Interviewer: The target is the lasso peptide biosynthesis B2 protein from Pseudonocardiaceae: MSTPIPLPPAARLSLVDRAVGLTAVGAARLIALTPPVVLMRLLRLLRTGARPATYREAARAREIVTSVSIMCAGEGCVQRSIATVVISRLRGSWPIWRSGVRHDPFRAHAWVEAEGHPVEEPETTTGYTPILSV

The starting nanobody, numbered sequentially along its chain, is: QVQLQESGGGLVQAGGSLRLSCAASGRIDDSYALGWFRQAPGTEREFVAAIRRSDGKTYYADSVKGRFTISIDKAKNTVYLQMNSLKPEDTAVYYCAAYRINSFGLPEVYWGQGTQVTVSS

Predicted complex (target, then binder):
């Protein structure tokens, strides 16, 4: 064995977690295609009945999403954040879904919050003004 | 599309007050935020204040906190900026903006034509 190759992130997941993650990413792609006001309504409906997520629960859900989807690990912040709340909801909880804009220059970002903090986001996320919150 | 028309600018003495209005027309819904930006000659346009249409949450630049108040009349789709305790450094063209994040995850921004505010010493 001349060079060790790191295990891909998805290889650390159980079969159930991998299946849940792929399903959530697929659902998130469809939800993200809807106009923003429809997206808000869909997420509000999905949230119904859920308890607030802990940071650990939201972080685990986010980890599953980024482990099964290269786009969600990278530039796909909208799909990542939606898939994260979908997984959380399947497990009975809901982190706050937010999307926001920074104004200088105008840029957009989407993330989840739990226990008052952005979950596994760089500190620069605090510079975004939330426009949508569910 | 969204069209914005500002009014209420003018000349005012330092310490005075002025109220800006911005009438928004077109298809505006709760996915939008509305706000005010300003630009003095030789500077970049800077954020002043914003209000989230869905729940009325407000945001302010540090330079205007405690002096400026943003508000919205959703029935008229009109956003207001109440500017109190004005200073000469508040002199600028003030622009209304309406913005949201589109289906592609990118900012979608509409601007008004601007209204001049001049604060004399």
């Amino acid at each position: 064995m001349s060079t060790p190759i790191p295990l891909p992130p998805a290889a650390r997941l159980s079969l159930v977690d991998r299946a849940v993650g792929l399903t959530a990413v697929g659902a998130a792609r469809l939800i993200a295609l809807t106009p923003p006001v429809v997206l808000m309504r869909l997420l509000r409906l999905l949230r119904t009945g859920a308890r607030p997520a802990t940071y650990r629960e939201a972080a685990r859900a986010r980890e599953i999403v980024t482990s099964v989807s290269i786009m969600c690990a990278g530039e796909g912040c909208v799909q990542r954040s939606i898939a994260t709340v979908v997984i959380s909801r399947l497990r009975g909880s809901w982190p706050i879904w937010r999307s926001g804009v920074r104004h200088d220059p105008f840029r957009a970002h989407a993330w989840v919050e739990a226990e008052g903090h952005p979950v596994e986001e760089p500190e620069t996320t605090t510079g975004y003004t939330p426009i949508l919150s569910v | 599309q969204v069209q914005l028309q500002e009014s209420g600018g003018g000349l005012v003495q330092a310490g005075g007050s002025l109220r800006l209005s911005c009438a928004a027309s077109g298809r505006i819904d709760d996915s939008y935020a509305l706000g005010w930006f300003r630009q003095a000659p030789g500077t970049e346009r800077e954020f002043v204040a914003a209000i989230r249409r869905s729940d009325g949450k407000t945001y302010y630049a540090d330079s205007v906190k405690g002096r400026f108040t943003i508000s919205i009349d959703k029935a008229k789709n009109t956003v207001y900026l109440q500017m109190n305790s004005l200073k000469p450094e508040d002199t600028a063209v003030y622009y209304c903006a309406a913005y949201r994040i589109n289906s592609f995850g990118l900012p979608e921004v509409y601007w008004g034509q601007g209204t001049q505010v001049t604060v004399s010493s």

Designer: All structures and binding outcomes here are computed, and none has been checked by experiment.

Interviewer: What does Val109Pro do to the binder?

Designer: Val109, in CDR3, rests against target Phe106. The swap is predicted to weaken binding greatly, and no reliable pose emerges. Proline restricts the backbone and removes an amide hydrogen, so it may distort the loop.

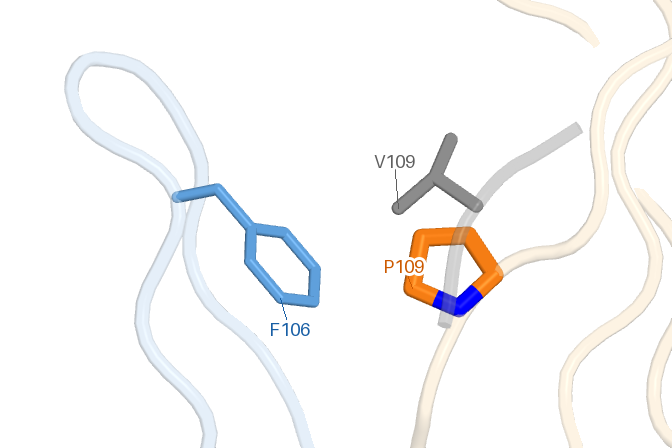
Val109Pro beside target Phe106, with the old side chain gray, the new one orange and the target blue. Each close-up shows one of several predicted models, with close polar atoms joined by dashes; only those that persist from model to model count as bonds in the text.

Interviewer: What about Ser31Asn/Arg53Trp?

Designer: Ser31 in CDR1 touches target Pro36, while Arg53 in CDR2 has no consistent partner. This candidate is predicted to bind far worse. Its placement is uncertain, and either swap could be responsible.

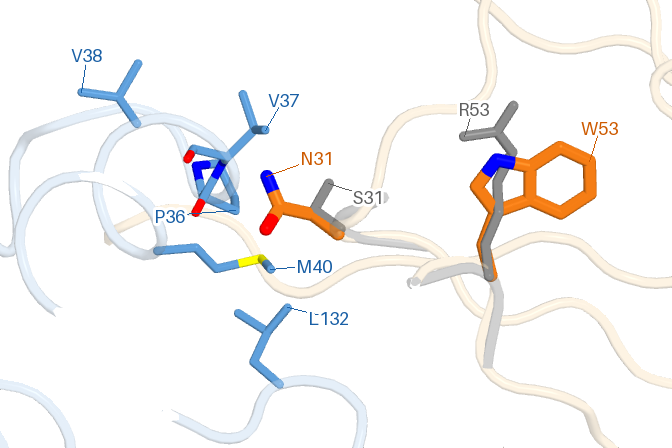
Ser31Asn/Arg53Trp overlaid on the baseline pose, near target Pro36, Val37 and Met40.

Interviewer: And Arg53Trp/Arg100Gly?

Designer: Arg53 lacks a steady contact, but Arg100 in CDR3 lies against target Pro36. The pair is computed to be very unfavorable, with no dependable pose. Glycine may loosen the loop, though the tryptophan could also be at fault.

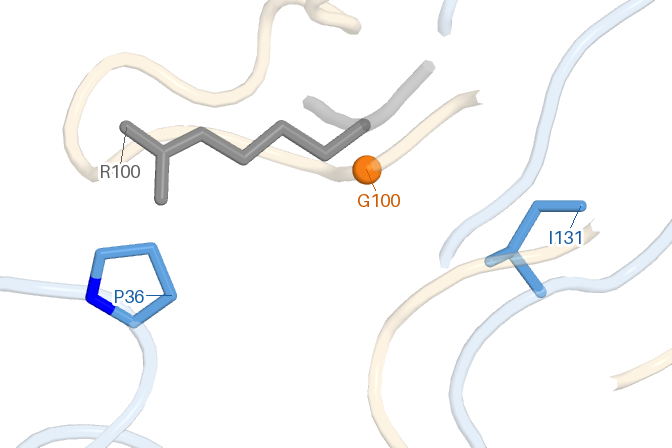
Arg100Gly with target Pro36 and Ile131.

Interviewer: How does Tyr32Leu/Arg100Leu fare?

Designer: Tyr32 in CDR1 has no stable target contact, and Arg100 meets target Pro36. Together the leucines are predicted to be very harmful. With no trustworthy pose, the contacts cannot say why.

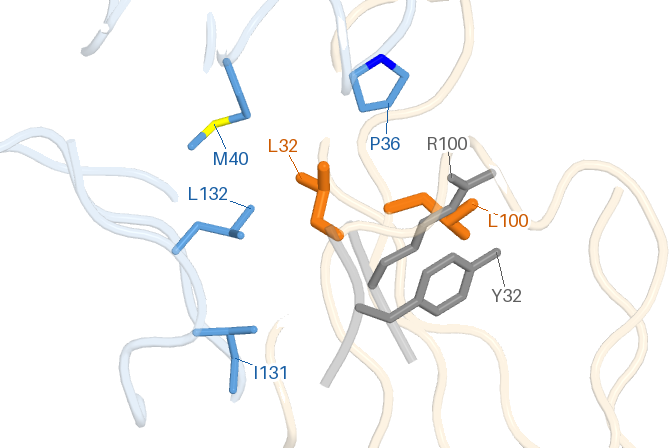
Tyr32Leu/Arg100Leu with target Pro36, Met40, Ile131 and Leu132.

Interviewer: What happens with Ala33Gly?

Designer: Ala33 in CDR1 sets its methyl group against target Ile131. Removing it is predicted to weaken binding sharply, and the pose becomes uncertain. Glycine probably gives up a small hydrophobic contact while making the backbone more flexible.

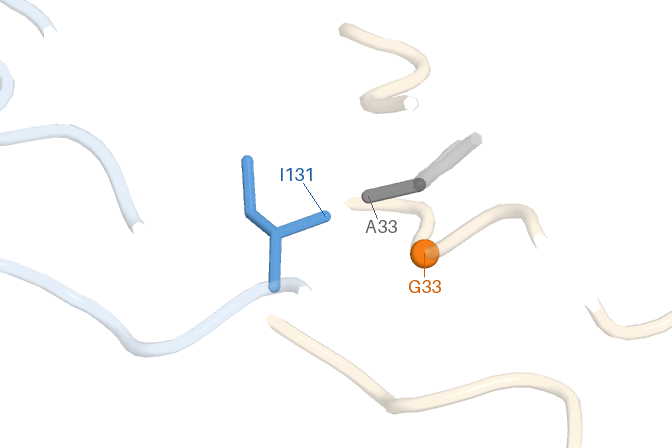
Ala33Gly beside target Ile131.

Interviewer: And Arg52Met/Tyr99Asp?

Designer: Arg52 in CDR2 touches target Ile131 and hydrogen-bonds to the backbone of target Pro130, close to the like charge of target Arg98. Tyr99 in CDR3 nestles among target Val101, His103 and Phe106, hydrogen-bonding to the histidine. The candidate is predicted to bind far worse and has no clear pose. A carboxylate plausibly suits that largely nonpolar patch poorly, but the two effects are not separated.

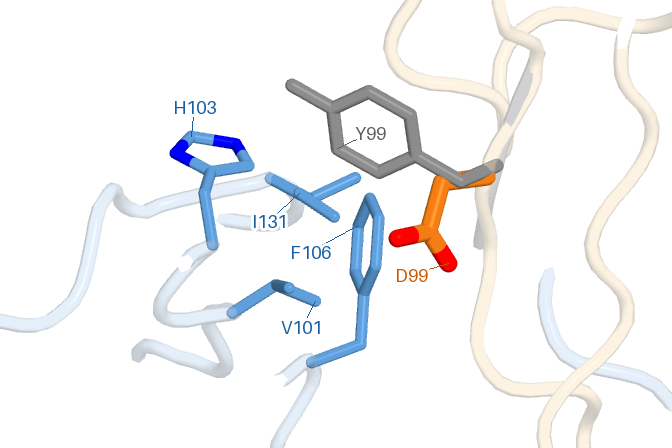
Tyr99Asp overlaid on the baseline pose, with target Val101, His103 and Phe106.

Interviewer: What about Tyr99Asn alone?

Designer: It replaces the same ring against target Val101, His103 and Phe106, and is computed to be strongly unfavorable. No pose is convincing. Asparagine can form hydrogen bonds, but is probably too short to fill the ring's space.

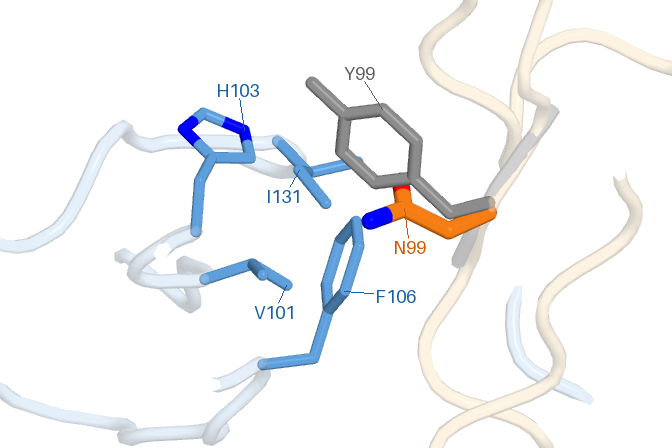
Tyr99Asn overlaid on the baseline pose, with target Val101, His103 and Phe106.

Interviewer: And Tyr99Phe?

Designer: That keeps the ring and removes the hydroxyl, the likely partner of target His103. It is predicted to be very harmful, leaving the placement unresolved. This suggests that the hydrogen bond matters along with aromatic packing.

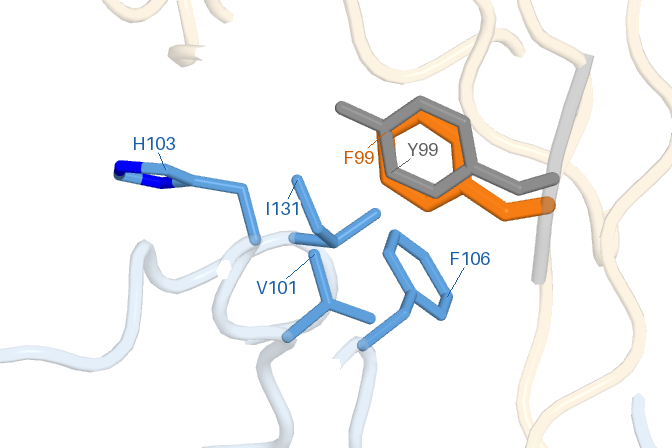
Tyr99Phe among target Val101, His103, Phe106 and Ile131.

Interviewer: What does Asp30Glu do?

Designer: Asp30 in CDR1 only grazes target Met40 and Leu132. The swap is predicted to strengthen binding, and this candidate replaces the starting design as the baseline. Glu30 lies against target Met40 and forms a salt bridge with target Arg44. The extra methylene probably lets the same negative charge reach that helix.

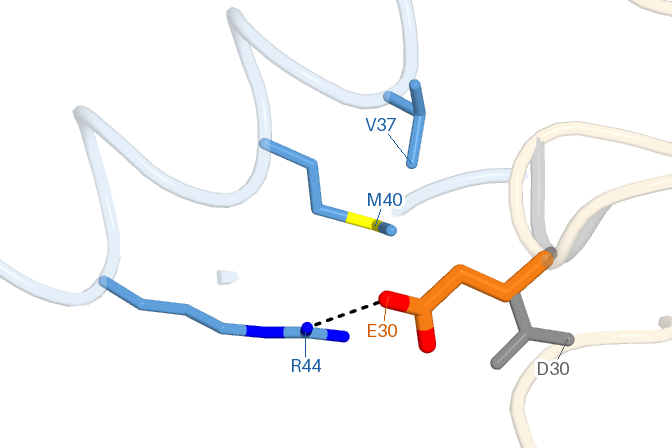
Asp30Glu with target Val37, Met40 and Arg44.

Interviewer: How about Ser31Ile?

Designer: In this baseline, Ser31 touches target Pro36 and Val37. With isoleucine, the nanobody is predicted to bind much worse and cannot be placed reliably. Although those neighbors are nonpolar, there may be room only for a small residue, which would also fit the candidate containing Ser31Asn.

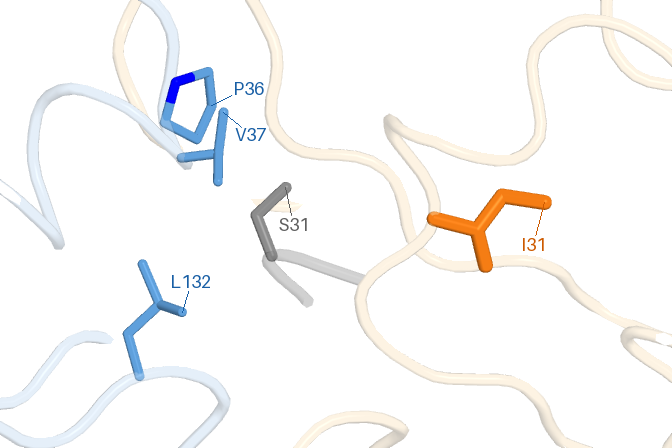
Ser31Ile overlaid on the baseline pose, with target Pro36, Val37 and Leu132.

Interviewer: And Ile101Val?

Designer: Binder Ile101, in CDR3, sits on the target's strand residues Ser99, Gly100, Val101 and Ala108. The swap is predicted to be helpful and joins Glu30 in the baseline. The new valine keeps those contacts except the one with target Val101. A shorter side chain may settle more comfortably, but the contacts alone do not explain the gain.

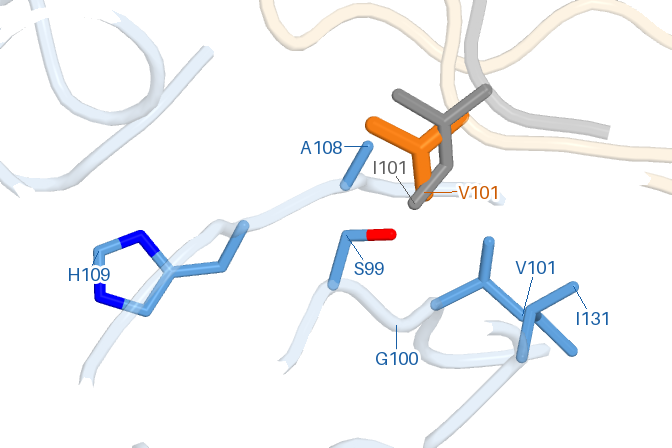
Ile101Val with target Ser99, Gly100, Val101 and Ala108.

Interviewer: What comes of Arg100Trp?

Designer: Arg100 leans on target Pro36. Tryptophan there is computed to be highly unfavorable. It still meets that proline, but the binder's framework Trp111 loses its contact with target Phe106. The bulky ring may shift CDR3 and disturb packing farther along.

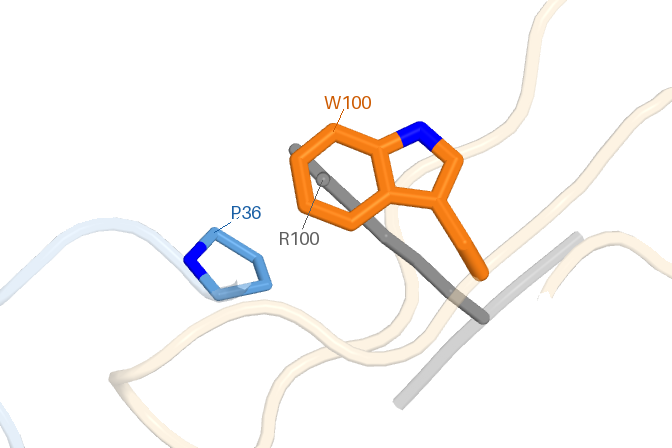
Arg100Trp beside target Pro36.

Interviewer: And Tyr32Ala/Tyr99Arg?

Designer: Tyr32 just brushes target Ile131. Tyr99 now contacts that residue as well as target Val101, His103 and Phe106, and retains its hydrogen bond. The pair is predicted to weaken binding greatly, without a credible pose. That fits the sensitivity of Tyr99, though the alanine may contribute.

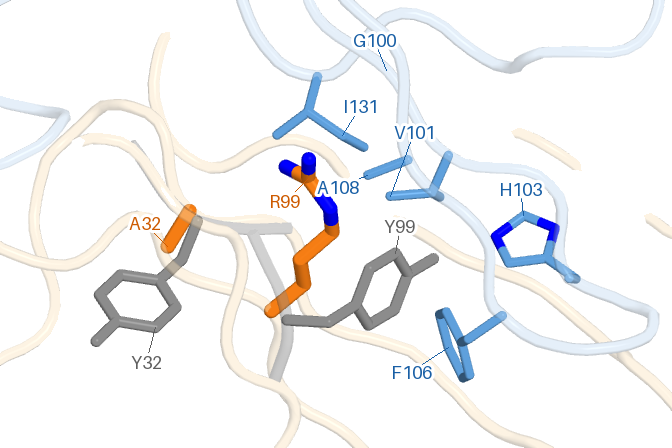
Tyr32Ala/Tyr99Arg overlaid on the baseline pose, with target Val101, His103, Phe106 and Ile131.

Interviewer: What about Tyr32Phe by itself?

Designer: Tyr32 has only that glancing contact with target Ile131. Losing its hydroxyl is predicted to be very harmful, and the pose is uncertain. The interface contacts do not account for this; perhaps the tyrosine supports the binder's own loops.

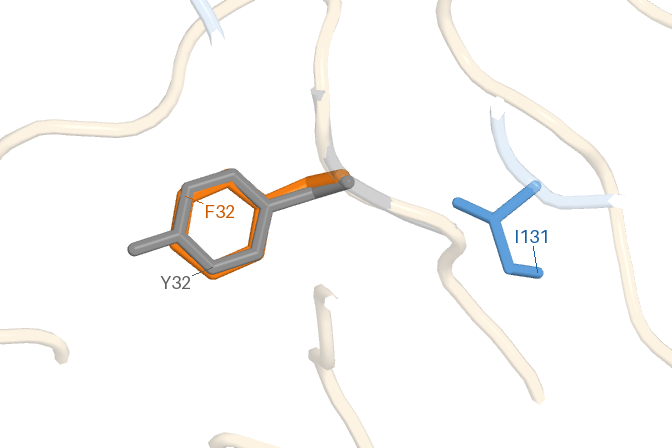
Tyr32Phe overlaid on the baseline pose, near target Ile131.

Interviewer: How does Tyr99Leu/Pro107Arg do?

Designer: Tyr99 fills the patch around target His103, while binder Pro107, also in CDR3, touches target Phe106, Arg107 and Ala108. The candidate is predicted to bind far worse, with no settled pose. Leucine cannot make the tyrosine's hydrogen bond, and the new arginine might be repelled by target Arg107. Either could explain the loss.

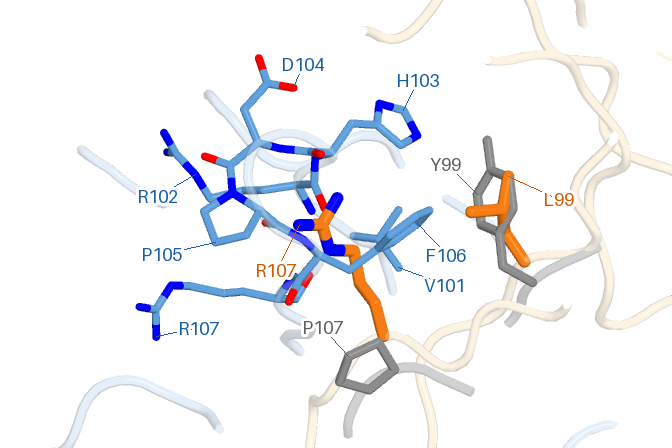
Tyr99Leu/Pro107Arg overlaid on the baseline pose, with target Val101, His103, Phe106 and Arg107.

Interviewer: And Arg52Leu/Ser103Gln?

Designer: Arg52 contacts target Ile131 and hydrogen-bonds to the backbone of target Pro130. Ser103 in CDR3 hydrogen-bonds to the backbone of target Thr34. The pair is computed to be favorable and enters the baseline. Both hydrogen bonds disappear, but Leu52 stays against target Ile131, and Gln103 lies along target Ala32 and Thr34. Leucine may better suit its nonpolar neighbor, and glutamine's reach may add packing, but neither can be credited alone.

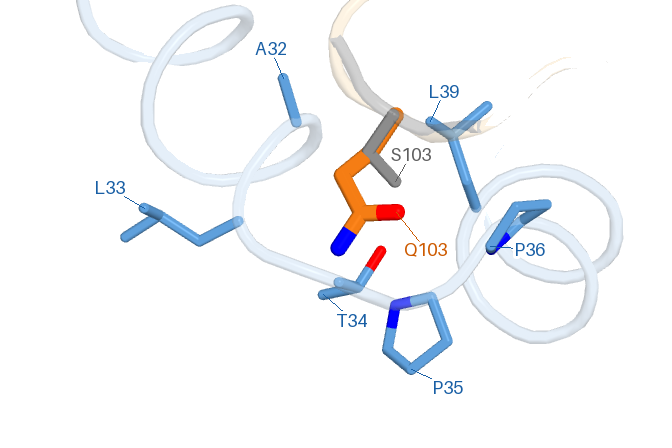
Ser103Gln with target Ala32, Leu33 and Thr34.

Interviewer: Which design comes out best overall?

Designer: The one carrying Asp30Glu/Arg52Leu/Ile101Val/Ser103Gln. It is predicted to bind far better than the start, with a confidently modelled interface: QVQLQESGGGLVQAGGSLRLSCAASGRIDESYALGWFRQAPGTEREFVAAILRSDGKTYYADSVKGRFTISIDKAKNTVYLQMNSLKPEDTAVYYCAAYRVNQFGLPEVYWGQGTQVTVSS

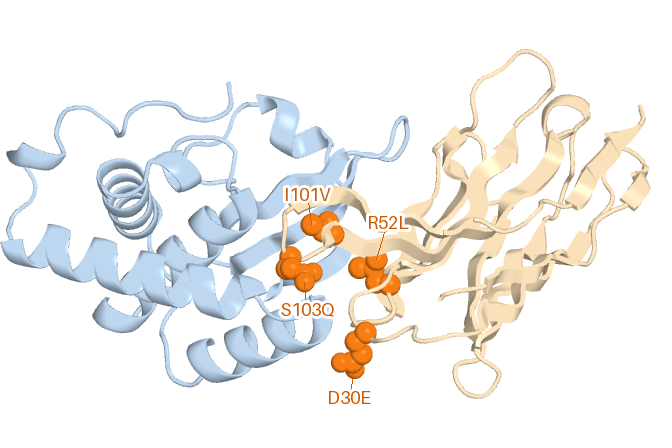
The whole final complex, with the target pale blue, the binder pale orange and the side chains that differ from the start as orange spheres.

Interviewer: So what does this target want from a binder?

Designer: The predictions favor tyrosine at binder position 99, with both ring and hydroxyl, facing target His103 and Phe106. The binder's Pro107 and Val109, with framework Phe37, Phe47 and Trp111, surround that patch. They also favor glutamate at binder position 30 to reach target Arg44, and a compact valine at 101 against the target's strands. Small residues suit binder positions 31 and 33, facing target Pro36 and Ile131 respectively. Binder Leu52 and Gln103 are supported as a pair.

The predictions argue against replacing the binder's Tyr99 or Tyr32, even with phenylalanine, and against bulk at 31, glycine at 33, tryptophan at 100 or proline at 109. Keeping binder Arg53, Arg100 and Pro107 is the cautious choice, although the evidence for positions 53 and 107 comes only from paired swaps.